# Nanobody design against the flagellar export chaperone FliS

The site on FliS from Planctomycetota poses a problem of mixed chemistry. Its helices present aromatic and aliphatic side chains among acidic, basic and hydrogen-bonding ones, so a binder has to cover greasy surface without burying polar groups that have no partner. The binder here is a 121-residue nanobody (VHH). All structures and binding outcomes below are computed predictions, with no experimental measurement behind them.

Target sequence: MPMTQGSDNPYLRDAVMQATPEQLQLMLYDGCIRFALQARDALERKDYETAYEKLTRAQHIILEMKAGLNYDVNEELCKRVASIYLFLYNKLVDACVQRDIQAIDDALRVLRIERETWQILVDKVSEARRQTGGGGHGDPNAESSAGISIEG

Starting nanobody: QVQLVESGGGLVQAGGSLRLSCAASGFTISNQDVAWYRQAPGKEREWVAAISGPGNTTRYADSVKGRFTISRDNAKNTVYLQMNSLKPEDTAVYYCNVKRYIFGLLSEEYWGQGTQVTVSA

Computed backbone of the complex, before any changes:
């Protein structure tokens, strides 16, 4: 008998599918942080199977964020952000291979900084969309692309 | 529609070998987390082996380590469990489990119908 089980919370699924690109990116940072914290807790309990599962989830999120970079808009910014994602990925791999809580803490420090930076961008894009009737397009990789600077 | 079809089970004498297959349709299995579980009569389903994308990292339960090998063939959209040096305690229904991630945040979990492995003394 074929089985399909373990579906995500329907409200989370709706939020993900309806999110703007910048909101989705913020959700990705939040998810990555949550999985890293869960892995950290699992390592402290020596629950290595759970730690591995959560670290793998966090690694998948990093790769999703990397795949979402749009180099056509701002190549130099994307290169810098990709370097940050590579650092995060490698730390999460080190944590998994070496059962290294410090590697998780190193990743969390960077993740929290990047998440906060992204929150500021999301707030600016949301304000721009309210001022233009919600038709604006926010691109976090483009310094001059937020319609607010061009339109008056 | 997502489907997982296990095959390759059967009756084998202790010390023998079997290769189980888990063929996926309705999605691409590359970079997904795939695991084999087994359930003997009257027991809870237990984890056996896993292969995680990315990187194709493999993990095994202590009871099968060194005897079982999990692998993935992305071209055939199939995951394999090579079971060597089989023991009567390996007798169980073996299930393929796939966790599919959407944007990394959402996960969908799928199970196959199972394939019976019986190891006679």
């Amino acid at each position: 008998m074929p089985m399909t089980q373990g579906s995500d919370n329907p409200y989370l699924r709706d939020a993900v599918m309806q999110a703007t690109p910048e909101q989705l990116q913020l959700m990705l940072y939040d998810g990555c942080i949550r999985f890293a914290l869960q892995a950290r807790d699992a390592l402290e309990r020596k629950d290595y199977e759970t730690a591995y599962e959560k670290l793998t989830r966090a690694q998948h999120i990093i790769l999703e964020m990397k795949a979402g970079l749009n180099y056509d808009v701002n190549e130099e910014l994307c290169k810098r952000v990709a370097s940050i994602y590579l650092f995060l990925y490698n730390k999460l791999v080190d944590a998994c291979v070496q059962r290294d809580i410090q590697a998780i803490d190193d990743a969390l420090r960077v993740l929290r900084i990047e998440r906060e930076t992204w929150q500021i961008l999301v707030d600016k894009v949301s304000e721009a969309r309210r001022q233009t009737g919600g038709g604006g397009h926010g691109d976090p990789n483009a310094e001059s692309s937020a319609g607010i600077s061009i339109e008056g | 529609q997502v489907q997982l079809v296990e095959s390759g089970g059967g009756l084998v004498q202790a010390g023998g070998s079997l290769r189980l297959s888990c063929a996926a349709s309705g999605f691409t299995i590359s970079n997904q987390d795939v695991a084999w579980y087994r359930q003997a009569p009257g027991k809870e389903r237990e984890w056996v082996a896993a292969i995680s994308g990315p990187g194709n990292t493999t993990r095994y339960a202590d009871s099968v380590k060194g005897r079982f090998t999990i692998s993935r063939d992305n071209a055939k959209n199939t995951v394999y469990l090579q079971m060597n040096s089989l023991k009567p305690e390996d007798t169980a229904v073996y299930y393929c489990n796939v966790k599919r991630y959407i944007f990394g945040l959402l996960s969908e979990e799928y199970w196959g119908q199972g394939t019976q492995v019986t190891v006679s003394a």

Residues are numbered sequentially along each chain, not by an antibody scheme. Mutations are always in the binder, and each round applies them to the running best.

In the starting model, binder D33 in CDR1 hydrogen-bonds to target H60, and framework W47 rests against target E49. In CDR2, S52 and R59 meet target Y52, while P54 lies against target L63 and Y89. CDR3 places Y101 against target R57 and H60, and the backbone of its G104 and L105 hydrogen-bonds to target R57. The binder's F103, L105 and L106 cover a largely hydrophobic patch around target V16.

Round 1. If R59K/F103W/S107V is engineered into this binder, the target is predicted to find it a much looser partner. The variant cannot be placed reliably, so only the old contacts are informative. Binder R59 lies against target Y52, F103 touches target V16, M17 and L24, and S107 only grazes target S7, D8 and R57. Tryptophan may be too large for the space phenylalanine occupies, but any of the three mutations could be responsible. The starting design remains the running best.

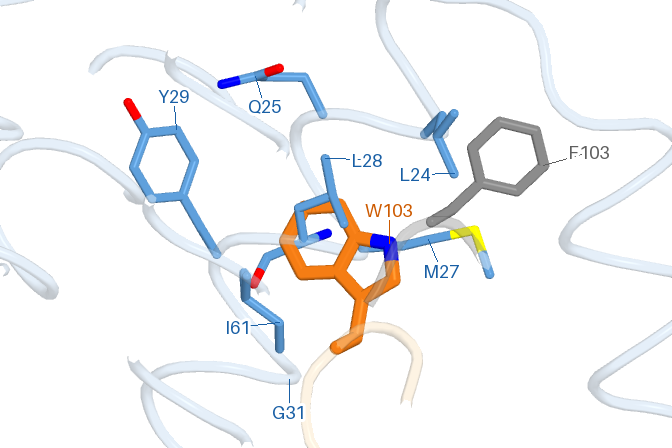
F103W, with the variant laid onto the earlier pose near target L24, M27, L28 and I61; the old side chain is gray, the new one orange and the target's residues blue. Throughout, dashed lines are the polar contacts of just the one model drawn; some don't hold up in repeat predictions, and the text doesn't count them.

Round 2. As long as D33L/T57I/K99E/S107I is included, the binder is expected to underperform the running best by a wide margin. Again no trustworthy pose emerges. Binder T57, K99 and S107 have little or no contact with the target beforehand, whereas D33 hydrogen-bonds to target H60. Leucine cannot make that bond, which makes D33L a plausible cause, although K99E also reverses a charge in CDR3. None of the mutations is kept.

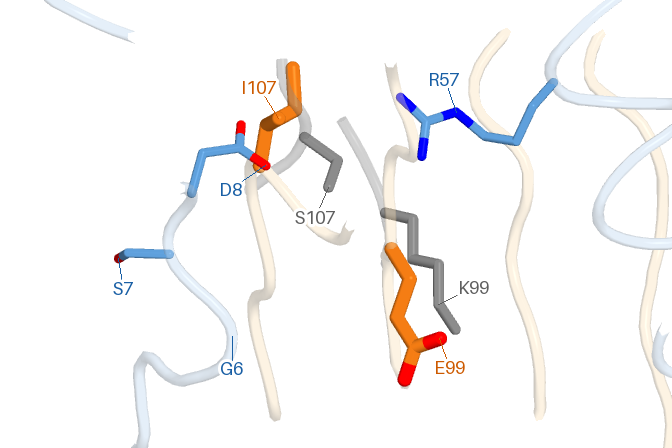
S107I and K99E, with the variant laid onto the earlier pose and target G6, S7, D8 and R57 drawn.

Round 3. When Y110N is modeled, the predicted stability of the complex is essentially unaffected. The CDR3 tyrosine has no lasting contact with the target. The asparagine touches and hydrogen-bonds to target T4, and binder K99 gains a salt bridge to target E53. These additions bring no clear benefit, perhaps because exposed polar contacts mostly replace interactions with water. The mutation is not carried forward.

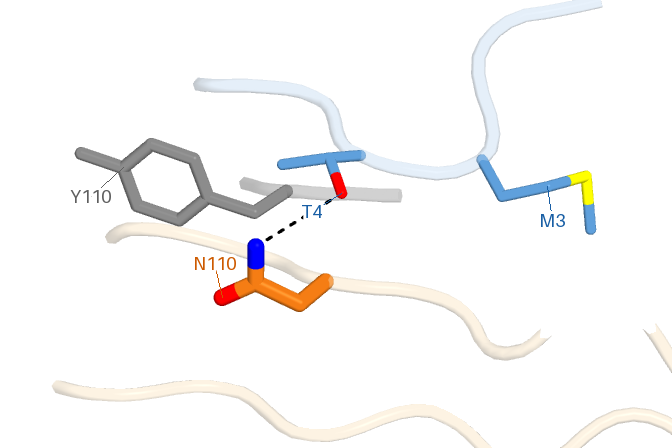
Y110N beside target M3 and T4.

Round 4. Once R59S is introduced, the nanobody becomes a much tighter binder in the prediction. Serine still sits against target Y52, as arginine does, and the differences appear elsewhere. Binder D33 gains a hydrogen bond to target T56, and framework Y37 now touches and hydrogen-bonds to target E49. Binder P54 lets go of target L63, and binder F103 of target L24. The likely reading is that removing a long, charged side chain lets this face of the nanobody settle more closely onto the target helix. R59S becomes the running best.

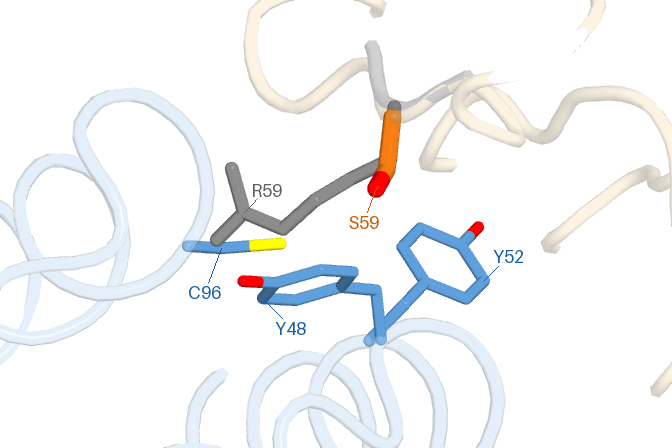
R59S, with the old binder laid onto the new pose beside target Y48, Y52 and C96.

Round 5. V34L/Y101L/F103L weakens predicted binding. Binder position 34 only brushes target Y52 with either side chain, and L101 keeps the tyrosine's contacts with target R57 and H60. Binder position 103 moves from target V16 and M17 to L24 and E64, and binder L105 loses target V16. Leucine offers less flat surface than an aromatic ring, which may matter against arginine and histidine, but the effects of the three mutations cannot be separated. The running best stands.

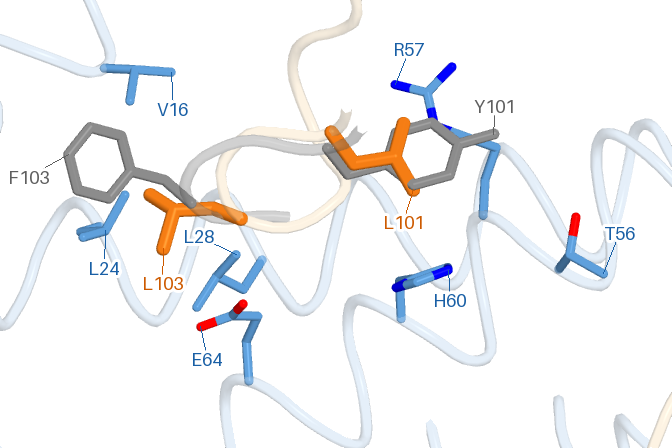
F103L and Y101L among target V16, L24, L28, R57, H60 and E64.

Round 6. Looking at D33T/V34M/K99P, the predicted binding verdict is strongly unfavorable. The model finds no dependable arrangement for this complex. In the running best, binder D33 hydrogen-bonds to target T56 and H60, while V34 and K99 are only marginally involved. Threonine is polar but lacks aspartate's charge and carboxylate geometry. Proline at the base of CDR3 could also distort the loop, so there is more than one candidate cause. All three are dropped.

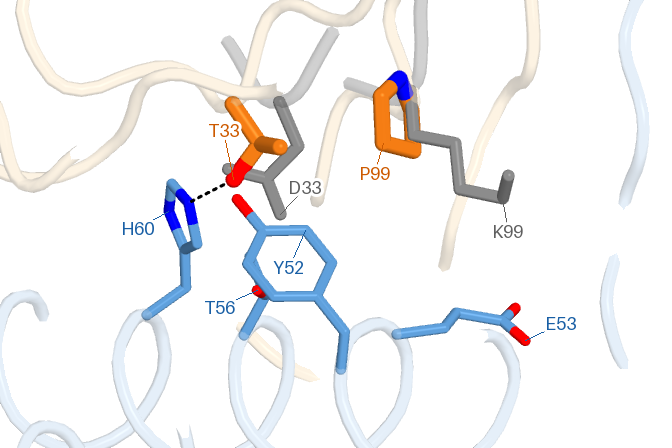
D33T and K99P near target Y52, E53, T56 and H60.

Round 7. If S52L/P54I/Y101M is built in, the target is expected to find the nanobody a far looser partner. No credible pose is obtained. Binder S52 has a backbone hydrogen bond to target Y52, and a leucine this close to the target may crowd the approach. P54I removes a conformational restraint from CDR2 near target Y89, and Y101M takes the ring away from target R57 and H60. The running best is unchanged.

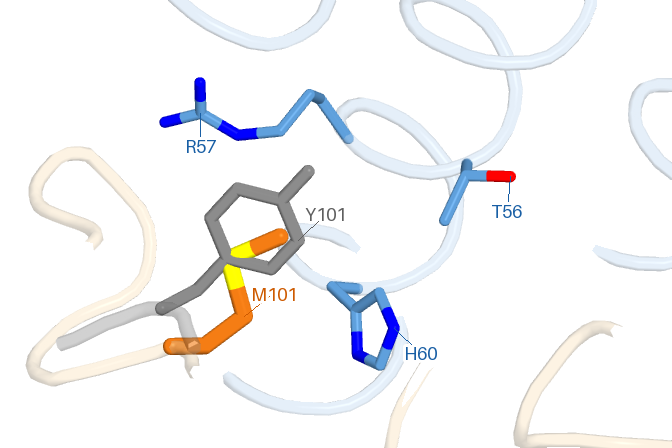
Y101M beside target T56, R57 and H60.

Round 8. As long as S59G/L106F/Y110D is included, the binder is predicted to outbind the running best. G59 only skims target Y52, but framework W47 now reaches that ring, and binder D62 meets target Y48. Binder F106 touches the same target D8, L12, R13 and V16 as the leucine, and D110 makes no lasting contact. Binder D33, Y37 and L105 lose packing against target H60, E49 and V16, respectively. Glycine plausibly makes room for the framework to close in, in line with round 4, although this round does not isolate it. All three mutations enter the running best.

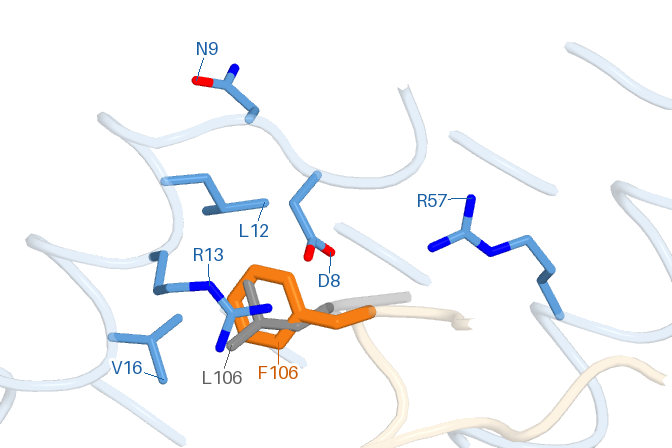
L106F among target D8, L12, R13, V16 and R57.

Round 9. When D33L/T57I/F106L/E109D is modeled, the predicted complex is severely destabilized. Its pose is too uncertain to read. D33L removes the side chain that hydrogen-bonds to target T56. Binder T57, now well seated against target Y52, T56 and C96, loses the hydroxyl suited to its hydrogen bond with target Q59. F106L restores an earlier residue, and E109D shortens a peripheral one, so the two polar-to-hydrophobic swaps are the likelier causes. The round 8 design stays in place.

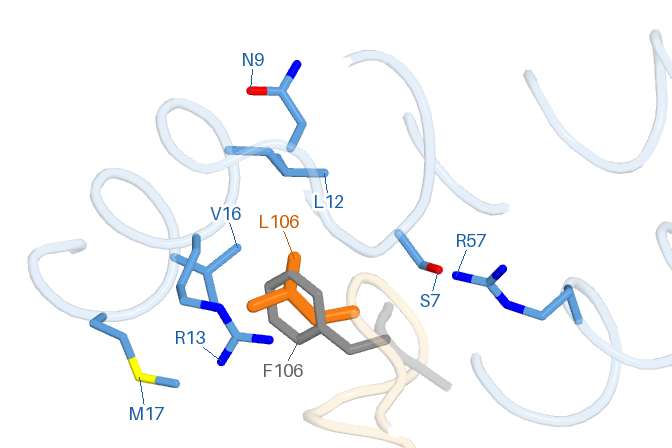
F106L near target L12, R13, V16, M17 and R57.

Round 10. Once I51T/N56F/G59D is introduced, the nanobody becomes a weaker binder in the model. Binder D59 touches target Y52 and forms a salt bridge with target R99, but CDR2 pays for the changes. Position 51 loses its backbone hydrogen bond to target Y52, and F56 keeps neither the asparagine's hydrogen bond to target Y89 nor its contact with V93. Binder T57 exchanges its packing against target Y52 and T56 and its bond to Q59 for a backbone bond to Y52. The loop appears to shift, and the salt bridge and new contacts with target L63 and M27 do not compensate. Nothing is retained.

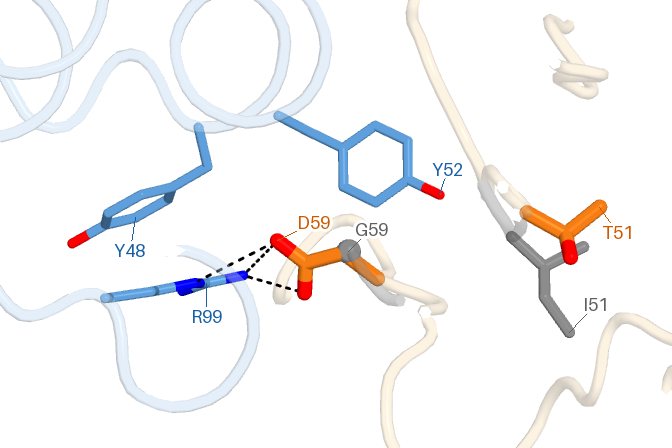
G59D and I51T with target Y48, Y52 and R99.

Round 11. E109H weakens binding, according to the prediction. The glutamate in CDR3 only grazes target T4, and the histidine has no persistent partner. The contacts do not explain this result. Binder E109 is retained.

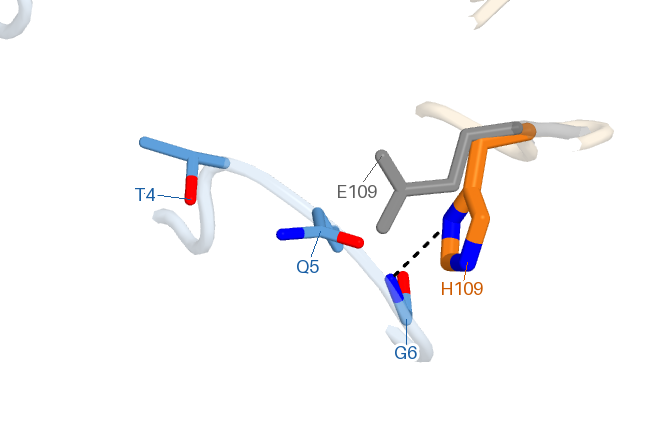
E109H near target T4, Q5 and G6.

Round 12. Looking at D33L/N56D/T57I/E109D, the computed verdict on binding is heavily unfavorable. This variant also lacks a reliable pose. It alters the binder residues that hydrogen-bond to target T56, Y89 and Q59, and N56D puts a charge next to hydrophobic target V93. Every variant so far that replaces binder D33 has lost its pose, which points to that aspartate, though it is never mutated alone. The running best holds.

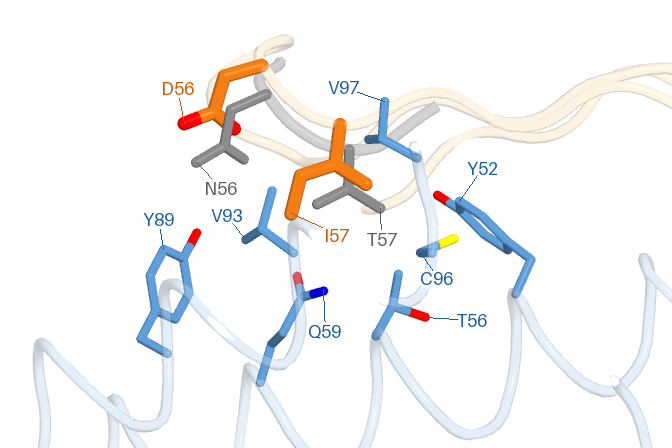
T57I and N56D, with the variant laid onto the earlier pose near target Y52, T56, Q59, Y89, V93 and C96.

Round 13. If T57I/F103G/S107I/E109H is engineered in, the target is predicted to find the binder a looser partner. Binder I57 keeps target Y52 and C96 and adds V93, but loses T56 and the hydrogen bond to Q59. G103 gives up the phenylalanine's contact with target M17, while I107 gains one with target R57. Binder K99 and Y101 pick up hydrogen bonds to target T56. The lost hydroxyl and ring may both contribute, and E109H is already unfavorable by itself. The set is discarded.

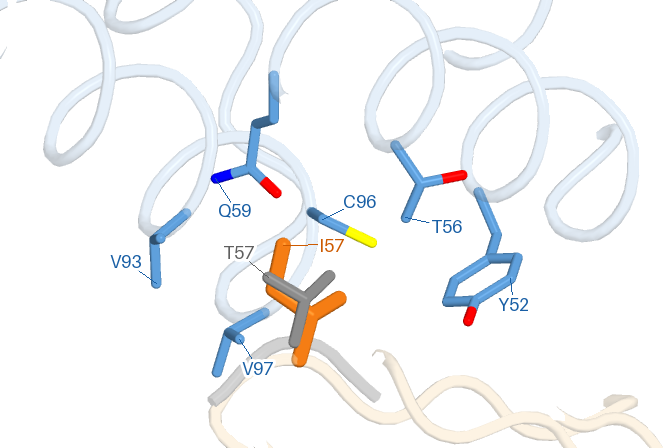
T57I among target Y52, T56, Q59, V93 and C96.

Round 14. As long as T57I/S107I/E109D/D110Y is included, the binder is expected to fall far behind the running best. Binder I57 again trades target T56 and Q59 for V93, and I107 again leans on target R57. D109 stays at the fringe near target T4 and Q5, and Y110 has no regular contact. The missing bond to target Q59 is the clearest loss, but the contacts do not explain why the drop exceeds that of round 13. These mutations are not adopted.

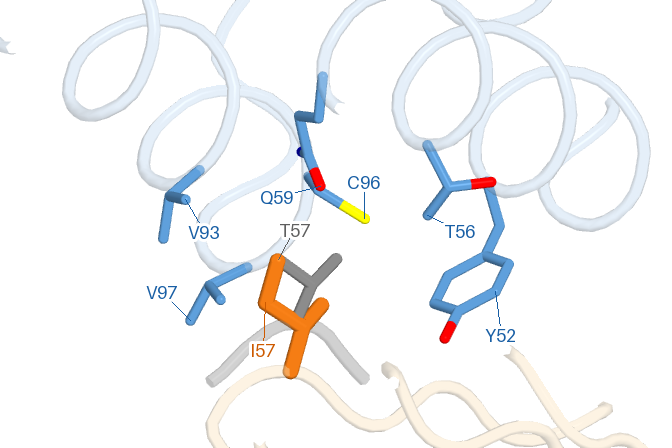
T57I beside target Y52, T56, Q59, V93, C96 and V97.

Round 15. When N56Y/L105Q/F106L/D110Y is modeled, the predicted complex is stabilized. Binder Y56 lies against target Y89 and V93, replacing a hydrogen bond with aromatic packing. Q105 gives up the leucine's contact with target L28 and its backbone bond to R57, while L106 withdraws from the target patch around V16. Binder F103 takes over target L28 and forms a backbone hydrogen bond to target E64. Binder D33 loses its bond to target T56 but regains packing against H60, and Y110 remains unengaged. The gain may come from Y56, from the rearranged CDR3 tip, or from both. This variant becomes the running best.

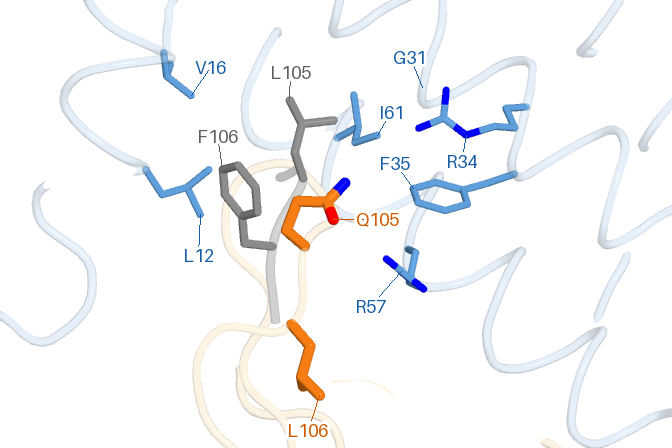
F106L and L105Q with target L12, V16, F35, R57 and I61.

The round 15 design is the best overall, with a confidently modeled interface and much stronger predicted binding than the start. Positions 106 and 110 have returned to their original residues, so the net change is N56Y/R59G/L105Q.

Final nanobody: QVQLVESGGGLVQAGGSLRLSCAASGFTISNQDVAWYRQAPGKEREWVAAISGPGYTTGYADSVKGRFTISRDNAKNTVYLQMNSLKPEDTAVYYCNVKRYIFGQLSEEYWGQGTQVTVSA

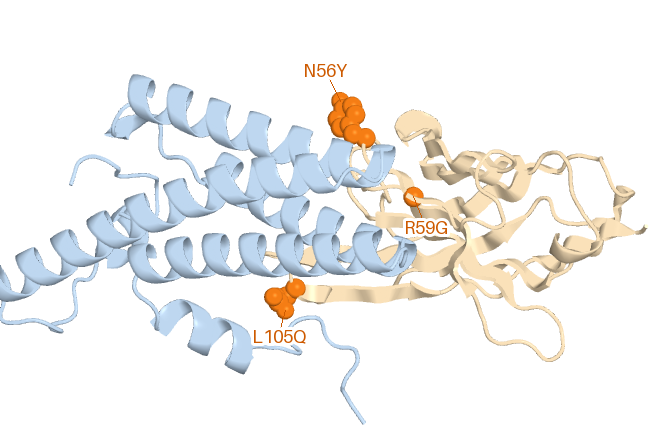
The whole final complex, with the target in pale blue, the binder in pale orange and the side chains that differ from the start as orange spheres.

The predictions favor a binder that closely surrounds target Y52, using W47, A50, T57 and backbone hydrogen bonds from I51 and S52. Binder position 59 does best with serine or glycine, and R59S is the only gain traced to a single mutation. The framework extends this surface, with Y37 hydrogen-bonded to target E49 and with D62 and the Y60 backbone engaging target R99.

The models also favor aspartate at binder position 33 for target H60 and threonine at 57 for target Q59. Aromatic residues suit position 101 against target R57 and H60, and position 103 against target L28 and E64. Tyrosine at 56 fits target Y89 and V93, although a variant with phenylalanine there does not make those contacts. Most of these preferences are inferred from combined mutations.

The changes to avoid, on these predictions, are replacing binder D33, trading the T57 hydroxyl for hydrophobic bulk, putting a long basic side chain at 59 and introducing E109H. Extra contacts with the target's N-terminal tail bring no clear predicted gain, and the hydrophobic contacts around target V16 appear dispensable.